# Redesigning a nanobody against a bacterial ParE-like toxin

An aspartate stood out in this binding site, a charged side chain on a beta strand with leucine, isoleucine and valine for neighbors. It belonged to the target, a ParE-like toxin domain-containing protein from a bacterial type II toxin-antitoxin system. Every structure and every verdict on binding here came from computation, not from experiment.

Target sequence: MVKMMNHNRLQLLPKAEKAIKKLTKKDAALKQRLIEALRQILTDPAEAGEAKTGDLAGIYGYDIYHRGINYEIAYLIDQDDSGHVVVVVVLVGTRENFYEELKRYMKTNQAPFSKP

Starting nanobody (VHH): QVQLVESGGGLVQPGGSLRLSCAASGFTLSNLFNYWVRQAPGKGPEWLSHMSPIGRTTKYTDSVKGRFTISRDNAKNTLYLQMNSLKPDDTAVYYCVAALPGGGGLAYWGQGTQVTVSS

Here is the predicted structure of the unmutated complex.
């Protein structure tokens, strides 16, 4: 049993935060599903989502099925200056055009963080 | 399709400077941890420096701290290593590496560029 206090941190990039607000504005149940998904991701980031390949190498996806719609949380795993894991949520949305929007967003967004 | 290509190596006198480049294609460099690694003849790999994905955190091994500077231009999808005050002991093949954190996962390696520091 590996039980340690979880120091993993969450950062929502601007488009992800905006998407969450838009998606959950009239859907409190989806909001709760997204919060639980983020909690699961923070617990074990490398295992919770599925690692992407190719153009999206380094990105993980976490799927949520809600009322007939597949939602996805795209995130990467970074670290702060102290070496703590930082989960950076880069996009949240439905599968339609999600990966094209994600590729476009990743080309233009950079925030300095820490590592090792 | 995925590729890392190092360039900028060559022959330089002790005390000189070189700037290495590593152009990435087929993936976004800042999605992964980026490293500079060198291997001198007859030695194992030495991990010199790294830069975190989206973060601006950089770290250096003691032997290069203060002389080498890692940087990244995300618009060009390119990693750099500025090497100053070069010494004969810096002679090695230099590689850039892009990898997932924690090991046991994805790692892309370039083919390397030779740096020779000699009179």
């Amino acid at each position: 049993m590996v039980k340690m206090m979880n120091h993993n941190r969450l950062q929502l990039l601007p488009k992800a935060e905006k998407a969450i607000k838009k998606l959950t504005k009239k859907d409190a149940a989806l909001k709760q599903r997204l919060i639980e998904a983020l909690r699961q991701i923070l617990t074990d980031p490398a295992e919770a989502g599925e690692a992407k390949t190719g153009d999206l190498a380094g990105i993980y996806g976490y799927d949520i099925y809600h009322r007939g719609i597949n939602y996805e949380i795209a995130y990467l795993i970074d670290q702060d200056d102290s070496g703590h894991v930082v989960v950076v949520v880069v996009l949240v949305g439905t599968r339609e055009n999600f990966y094209e929007e994600l590729k476009r967003y990743m080309k233009t967004n950079q925030a300095p963080f820490s590592k090792p | 399709q995925v590729q890392l290509v190092e360039s900028g190596g060559g022959l330089v006198q002790p005390g000189g400077s070189l700037r290495l480049s590593c152009a990435a294609s087929g993936f976004t460099l800042s999605n992964l941890f980026n490293y500079w690694v060198r291997q001198a003849p007859g030695k194992g790999p030495e991990w010199l420096s790294h830069m975190s994905p989206i973060g601006r955190t950089t770290k250096y091994t003691d032997s290069v701290k203060g002389r080498f500077t890692i940087s990244r231009d995300n618009a060009k999808n390119t990693l750099y290593l500025q090497m100053n005050s070069l010494k004969p002991d810096d002679t090695a093949v230099y590689y850039c590496v892009a990898a997932l954190p924690g090991g046991g996962g994805l790692a892309y390696w370039g083919q390397g560029t030779q740096v020779t520091v000699s009179s």

Numbering ran sequentially along each chain, with no antibody scheme, which made that aspartate D78. Each candidate carried one or more replacements in the nanobody and was built from, and compared with, the best design so far.

## 1. Positions 28, 50 and 54

The first candidate combined T to Y at position 28, H to N at position 50 and I to F at position 54. In CDR1, T28 had only grazed target D55 and M106. In CDR2, H50 had no lasting contact, while I54 lay against target L76, V88 and F113 and hydrogen-bonded to D78 through its backbone.

Computed binding went up sharply, and all three replacements were carried forward. Y28 rested on target M106, K107 and Q110, F54 met L13, L76, D78 and V88 with the backbone bond intact, and N50 stayed unengaged. The pose shifted: binder R56 gained a salt bridge to target D78 and contact with D80, while binder N31 lost its hydrogen bond to the backbone of target A57. The aromatic rings plausibly buried more surface, but no single replacement could be credited.

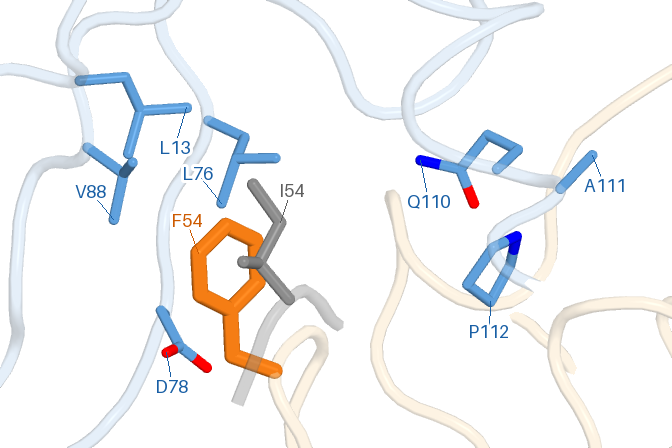
I to F at position 54 near target L13, L76, D78 and V88, with the old side chain gray, the new one orange and target residues blue. In every panel, a dashed line is a polar contact in that particular model; the text goes by what most predictions agree on, which may be fewer bonds.

## 2. Positions 54 and 101

Next came F to L at position 54 and P to F at position 101. F54 had covered target L13, L76, D78 and V88, and P101, in CDR3, had touched target I77.

This candidate ranked higher and became the best design so far. L54 gave up target L13 but kept its other contacts, and F101 reached target V85 as well as I77. Leucine was apparently enough for the nonpolar patch at L76 and V88, although the pairing left the source of the gain open.

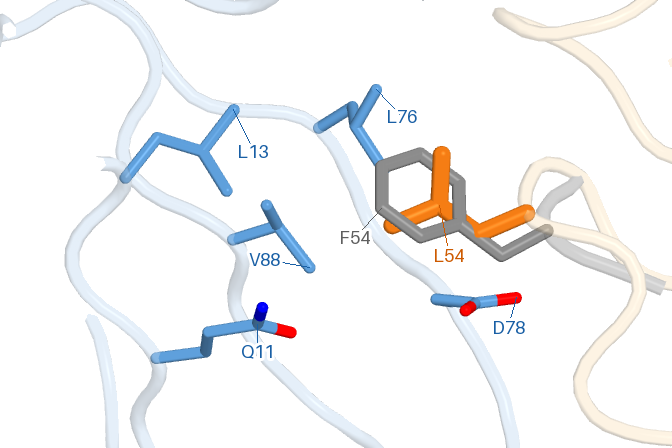
F to L at position 54, beside target L13, L76, D78 and V88.

## 3. Positions 32 and 52

L to F at position 32 was paired with S to N at position 52. L32, in CDR1, had leaned on target loop residues A57 and G58. S52, in CDR2, had hydrogen-bonded to target D78 and the backbone of Q79.

The result was far inferior by the score and was dropped. No reliable pose emerged, so there were no new contacts to inspect. Both side chains had grown, which made crowding a reasonable guess.

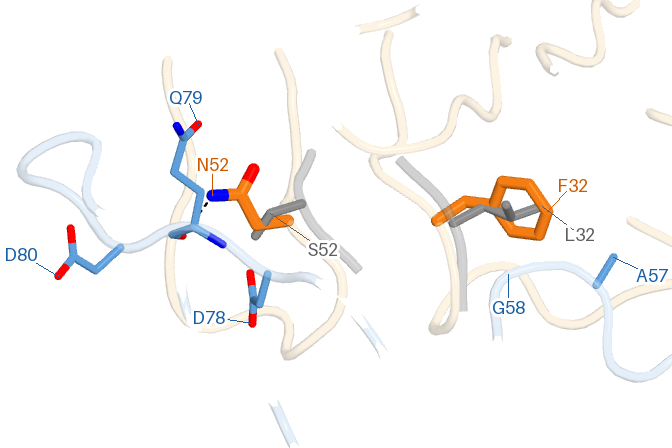
S to N at position 52 and L to F at position 32, with target A57, G58, D78 and Q79.

## 4. Positions 52 and 100

This candidate introduced S to R at position 52 and L to K at position 100. The serine had bonded to target D78 and Q79, and L100, in CDR3, had sat against target Y60.

It was expected to be a much weaker binder and was set aside. The complex could not be modelled with confidence. Arginine might have seemed a natural partner for target D78, but it may not have fitted a serine's space, and lysine put a charge where there had been a nonpolar contact.

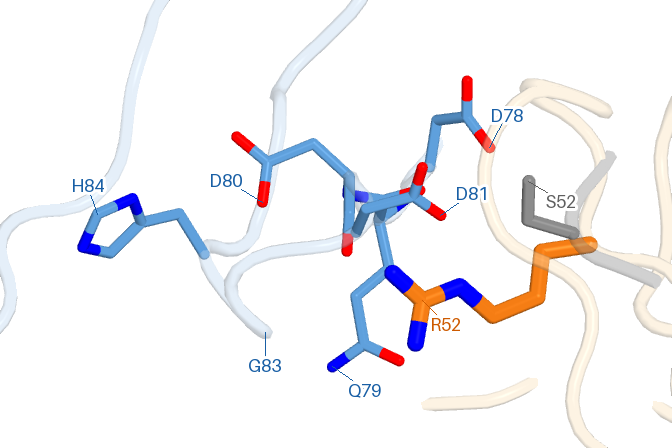
S to R at position 52, laid onto the earlier design's pose near target D78, Q79, D80 and D81.

## 5. Positions 28 and 100

Here the replacements were Y to I at position 28 and L to I at position 100. Y28 had spanned target M106, K107 and Q110, around the end of a helix, and L100 had contacted target Y60.

Computed binding went down, so neither was kept. I28 held on to target M106 and Q110 but missed K107, and I100 only brushed Y60. A backbone hydrogen bond between binder G26 and target D55 also disappeared. Isoleucine, which branches close to the backbone, probably offered less reach at either position.

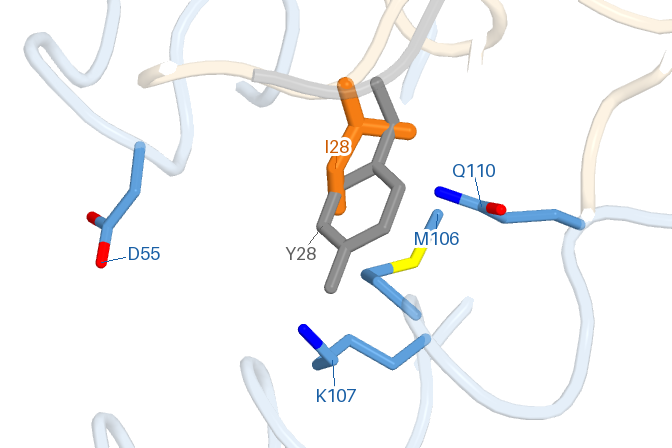
Y to I at position 28, with target D55, M106, K107 and Q110.

## 6. Position 100

A lone replacement, L to F at position 100, altered the side chain that had rested on target Y60.

The candidate ranked far lower, and leucine stayed. F100 lay on target A57 and G58 instead of Y60. Elsewhere, binder G26 lost its bond to target D55, and binder Y28 lost target K107. Hydrophobicity alone did not seem sufficient here: the larger, flat ring likely settled differently and disturbed the seating of CDR1.

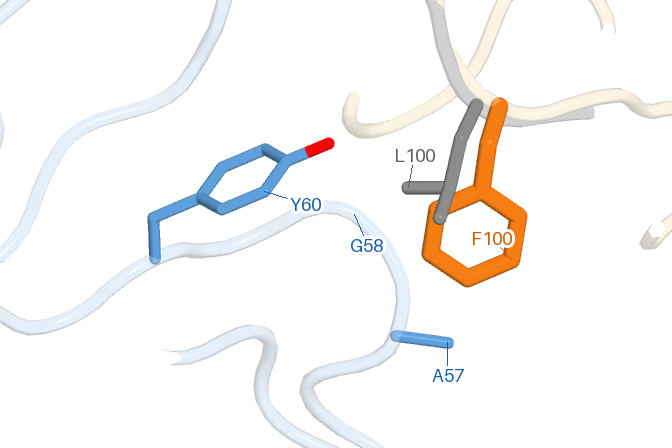
L to F at position 100, near target A57, G58 and Y60.

## 7. Position 101

With F to S at position 101, a small polar group took the place of the ring that had covered target I77 and V85.

Computed binding was essentially unchanged, and the best design so far kept F101. S101 made only glancing contact with target I77. The ring's contacts therefore seemed to be worth little, which hinted, without proving it, that L54 had mattered more in candidate 2.

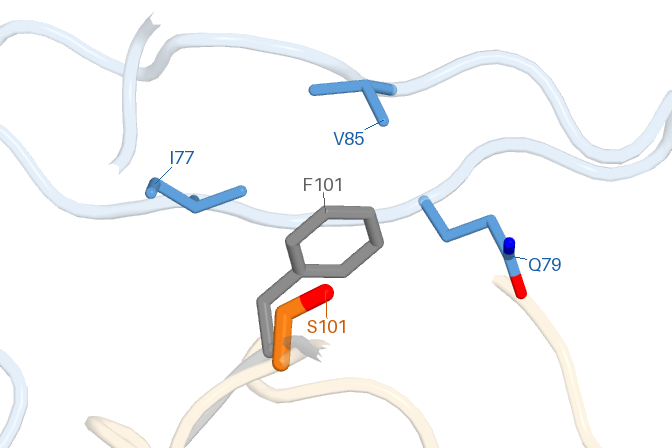
F to S at position 101, alongside target I77, Q79 and V85.

## 8. Positions 32, 33 and 54

Three side chains were enlarged together: L to F at position 32, F to W at position 33 and L to F at position 54. On the target, L32 had touched A57 and G58, F33 had lain over D78 and Q79, and L54 had met L76, D78 and V88.

By the score this was far inferior, and it was discarded. F32 and F54 kept the leucines' partners, while W33 touched target Q79 and hydrogen-bonded to the backbone of I77. Binder N31 gained contact with target L76 and a bond to the A57 backbone, but binder G26 and L100 lost their holds on target D55 and Y60, respectively. The added bulk may have unsettled neighboring loops, though the contacts did not explain so large a fall.

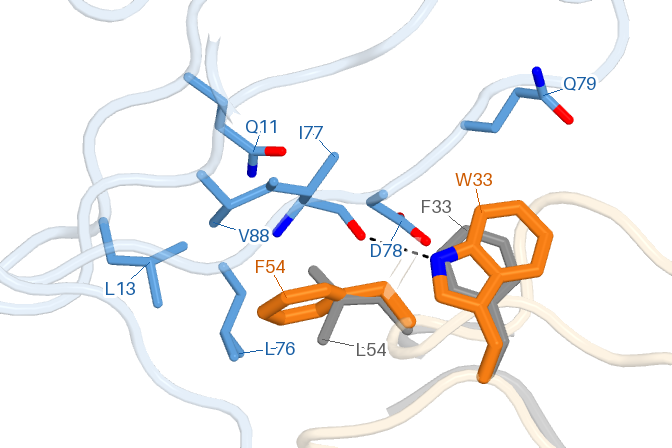
L to F at position 54 and F to W at position 33, with target L76, I77, D78, Q79 and V88.

## 9. Positions 26, 30 and 33

CDR1 received G to D at position 26, S to A at position 30 and F to P at position 33. G26 had bonded backbone to backbone with target D55, S30 had hydrogen-bonded to target Q110, and F33 had covered target D78 and Q79.

Computed binding fell steeply, and none was retained. With no trustworthy pose, the reasons were conjecture. The new aspartate could have repelled target D55, alanine lacked serine's hydroxyl, and proline removed an aromatic surface while constraining the backbone.

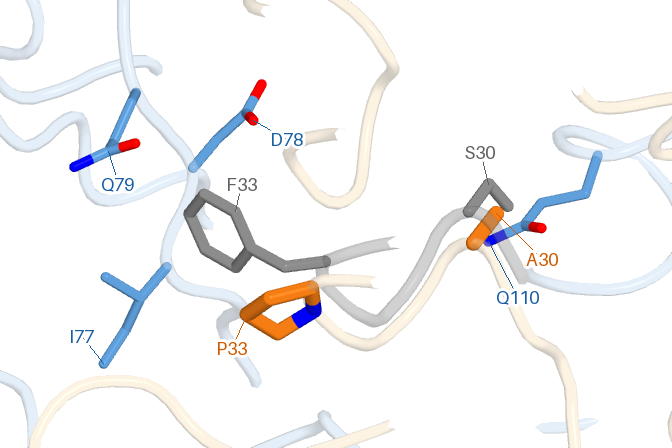
S to A at position 30 and F to P at position 33, with target I77, D78, Q79 and Q110.

## 10. Positions 33, 52 and 57

This candidate carried F to N at position 33, S to R at position 52 and T to Y at position 57. F33 and S52 had both engaged target D78 and Q79, and T57, in CDR2, had run along target Q79, D80 and D81.

It ranked far below the best design so far, which stood. The prediction gave no dependable placement, perhaps because all three replacements disturbed the grip on the same short stretch of target.

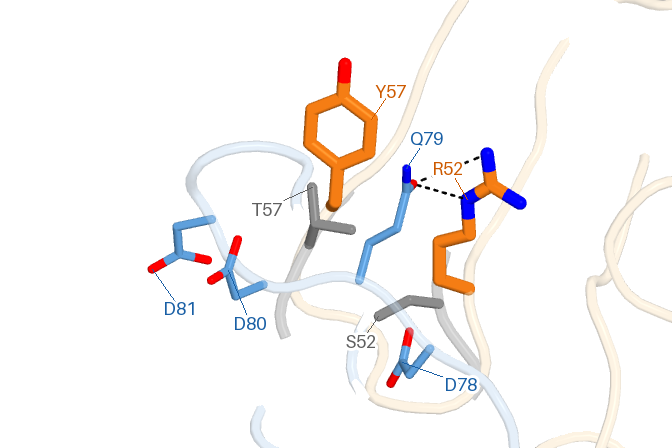
S to R at position 52 and T to Y at position 57, near target D78, Q79, D80 and D81.

## 11. Positions 52, 56 and 101

S to N at position 52 came with R to G at position 56 and F to A at position 101. S52 had bonded to target D78 and Q79, and F101 had touched target I77 and V85. R56 had formed a salt bridge with target D78, a hydrogen bond to Q11 and contacts with Q79, D80 and V86.

A much weaker binder was predicted, and the candidate was dropped. In a shifted pose, N52 kept the bond to the target Q79 backbone but touched D78 without bonding to it. G56 and A101 merely skimmed target D81 and I77, respectively, while binder P53 picked up target L76. Since position 101 had tolerated serine, the lost side-chain interactions with D78 were the likelier cause.

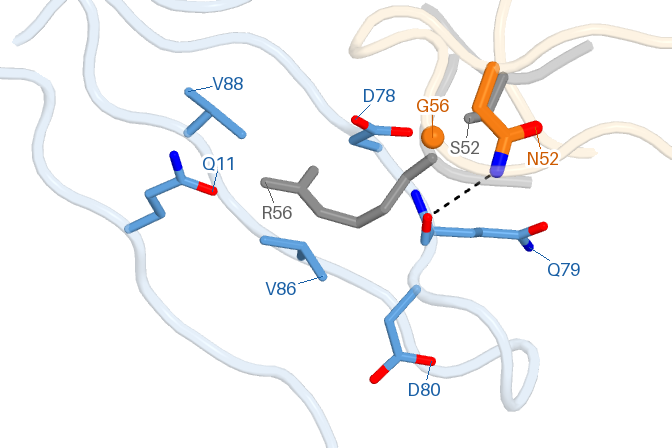
R to G at position 56 and S to N at position 52, with target Q11, D78, Q79, D80 and V86.

## 12. Position 52

The only replacement was S to Y at position 52, where serine had hydrogen-bonded to target D78 and the Q79 backbone.

Computed binding dropped a long way, and S52 remained. No convincing pose was found. Tyrosine also offered a hydroxyl, but at the far end of a large ring. Together with the asparagine and arginine candidates, this isolated change suggested a tight space suited to a small hydrogen-bonding side chain.

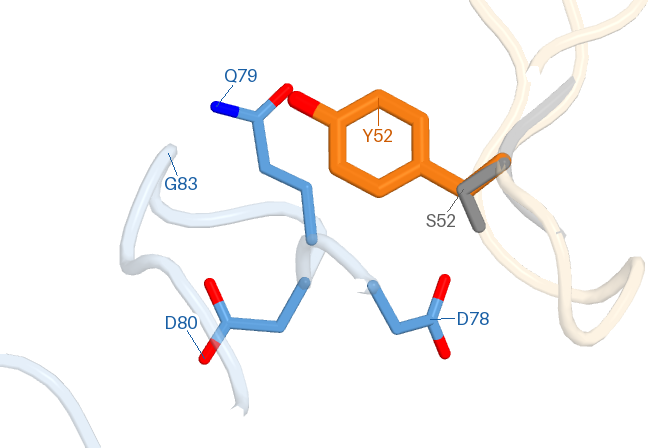
S to Y at position 52, overlaid on the earlier design's pose with target D78, Q79, D80 and G83.

## 13. Positions 28, 53 and 56

Y to R at position 28 was joined by P to L at position 53 and R to K at position 56. Y28 had rested on target M106, K107 and Q110, and P53 on D78. R56 had paired with target D78 and also reached Q11, Q79, D80 and V86.

The combination was far inferior by the score and went no further. Its pose was too uncertain to read. Losing proline may have loosened CDR2, and lysine kept arginine's charge without its hydrogen-bonding geometry, but position 28 could equally have been responsible.

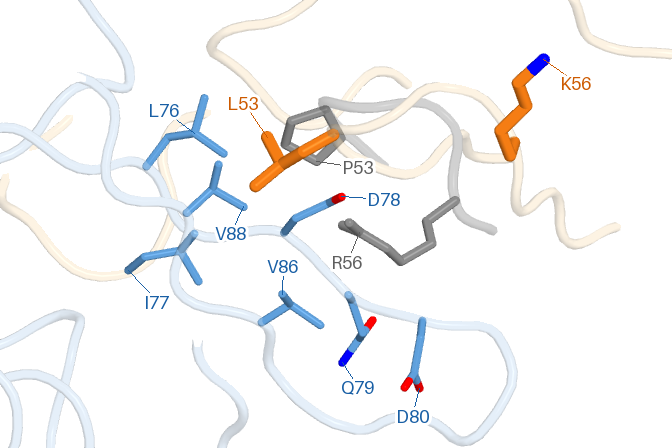
R to K at position 56 and P to L at position 53, placed on the earlier design's pose near target L76, D78, Q79, D80 and V86.

## 14. Position 55

G to F at position 55 added a side chain to a CDR2 residue that had no persistent target contact in the best design so far.

The candidate was expected to be a stronger binder, and it was carried forward. F55 nestled against target Q11, D78, D80, V86 and V88, with a backbone hydrogen bond to D78. Binder K59 gained a hydrogen bond to target Q79, and binder L100 and L106 reached target G58 and A57, respectively. In exchange, Y28 lost target K107, L54 lost its packing against D78, and R56 lost its bond to Q11. The ring probably filled unused space over the target's valines, outweighing those losses.

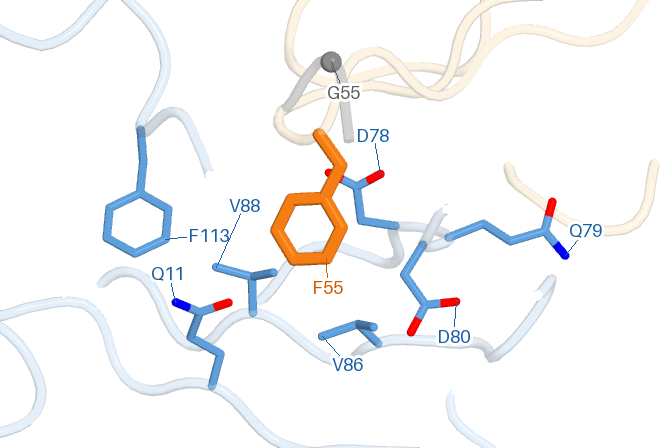
G to F at position 55, with target Q11, D78, D80, V86 and V88.

## 15. Positions 33 and 55

F to L at position 33 was tested with F to Y at position 55. F33 had lain on target D78 and Q79, and F55 on Q11, D78, D80, V86 and V88.

This pair ranked lower, so both phenylalanines stayed. L33 had no stable contact. Y55 hydrogen-bonded to target Q11 and added Q79 and F113 but left V88, while binder T57 gained a bond to the target D80 backbone. The new polar contacts apparently did not repay the lost packing, though either replacement could have been at fault.

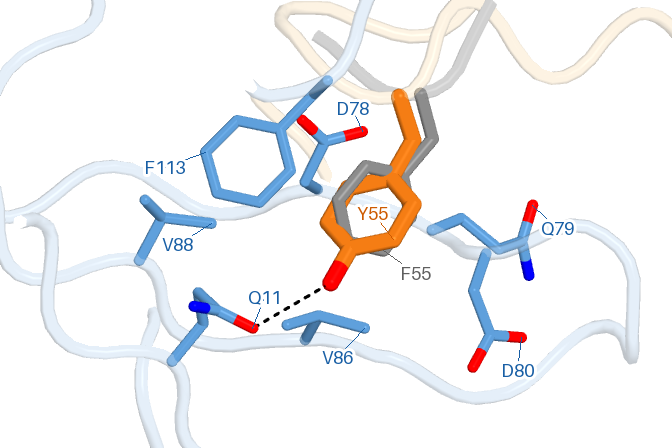
F to Y at position 55, among target Q11, D78, Q79, V86, V88 and F113.

## 16. Positions 30, 32 and 101

This candidate combined S to G at position 30, L to K at position 32 and F to Y at position 101. By then S30 only grazed target Q110, while L32 touched target A57 and G58, and F101 touched I77 and V85.

Computed binding went down, and the replacements were not adopted. G30 and Y101 matched the earlier contacts, but K32 kept only target A57. Binder Y28 lost target M106, S52 lost its bond to the Q79 backbone, and L106 lost A57. Lysine at a nonpolar contact was a plausible cause, although it was never tested alone.

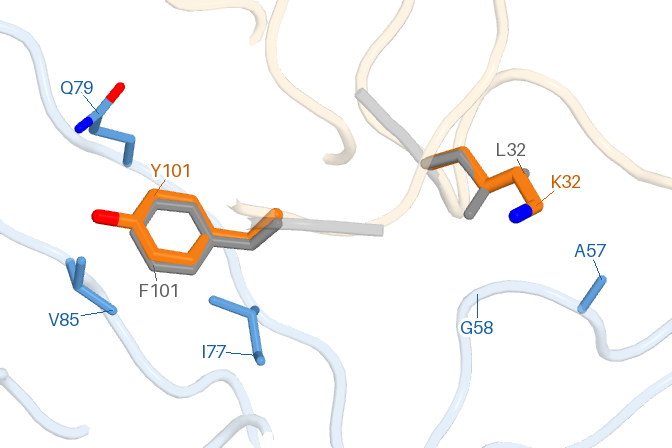
F to Y at position 101 and L to K at position 32, with target A57, G58, I77 and V85.

## The resulting design and the target's preferences

Candidate 14 was the best overall, ranking far above the start with a confidently predicted interface. It differed from the starting nanobody by Y28, N50, L54, F55 and F101.

Final sequence: QVQLVESGGGLVQPGGSLRLSCAASGFYLSNLFNYWVRQAPGKGPEWLSNMSPLFRTTKYTDSVKGRFTISRDNAKNTLYLQMNSLKPDDTAVYYCVAALFGGGGLAYWGQGTQVTVSS

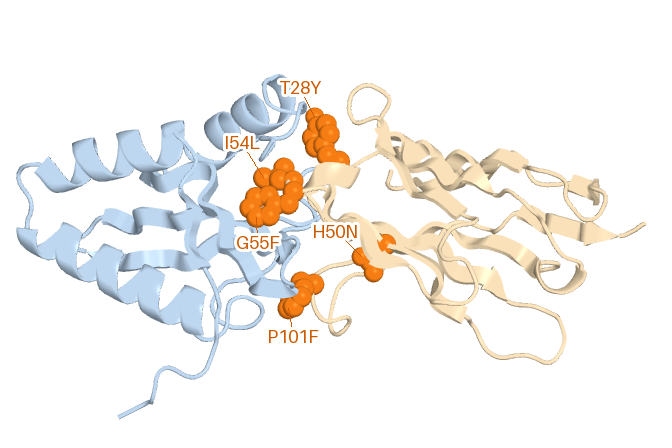
The whole final complex, with the target pale blue, the binder pale orange and side chains that differ from the start as orange spheres.

The predictions favored a binder that wrapped CDR2 around target D78 and Q79. That meant a small hydrogen-bonding serine at 52, backbone bonds from 54 and 55, and polar support from T57 and K59. Beside those bonds they favored nonpolar cover, with leucine at 54 over target L76 and phenylalanine at 55 over target V86 and V88, the only gain traced to a single replacement.

Around that core, the preferred designs had aromatic residues at 28, facing target M106 and Q110, and at 33, over D78 and Q79. Leucines at 32 and 100 covered the target stretch from A57 to Y60. Position 101 was permissive.

The clearest things to avoid were tyrosine at 52 and phenylalanine at 100, each heavily penalized on its own. On the weaker evidence of combined replacements, the predictions also disfavored other larger residues at 52, lysine at 32 or 100, and giving up binder Y28, F33, P53 or R56.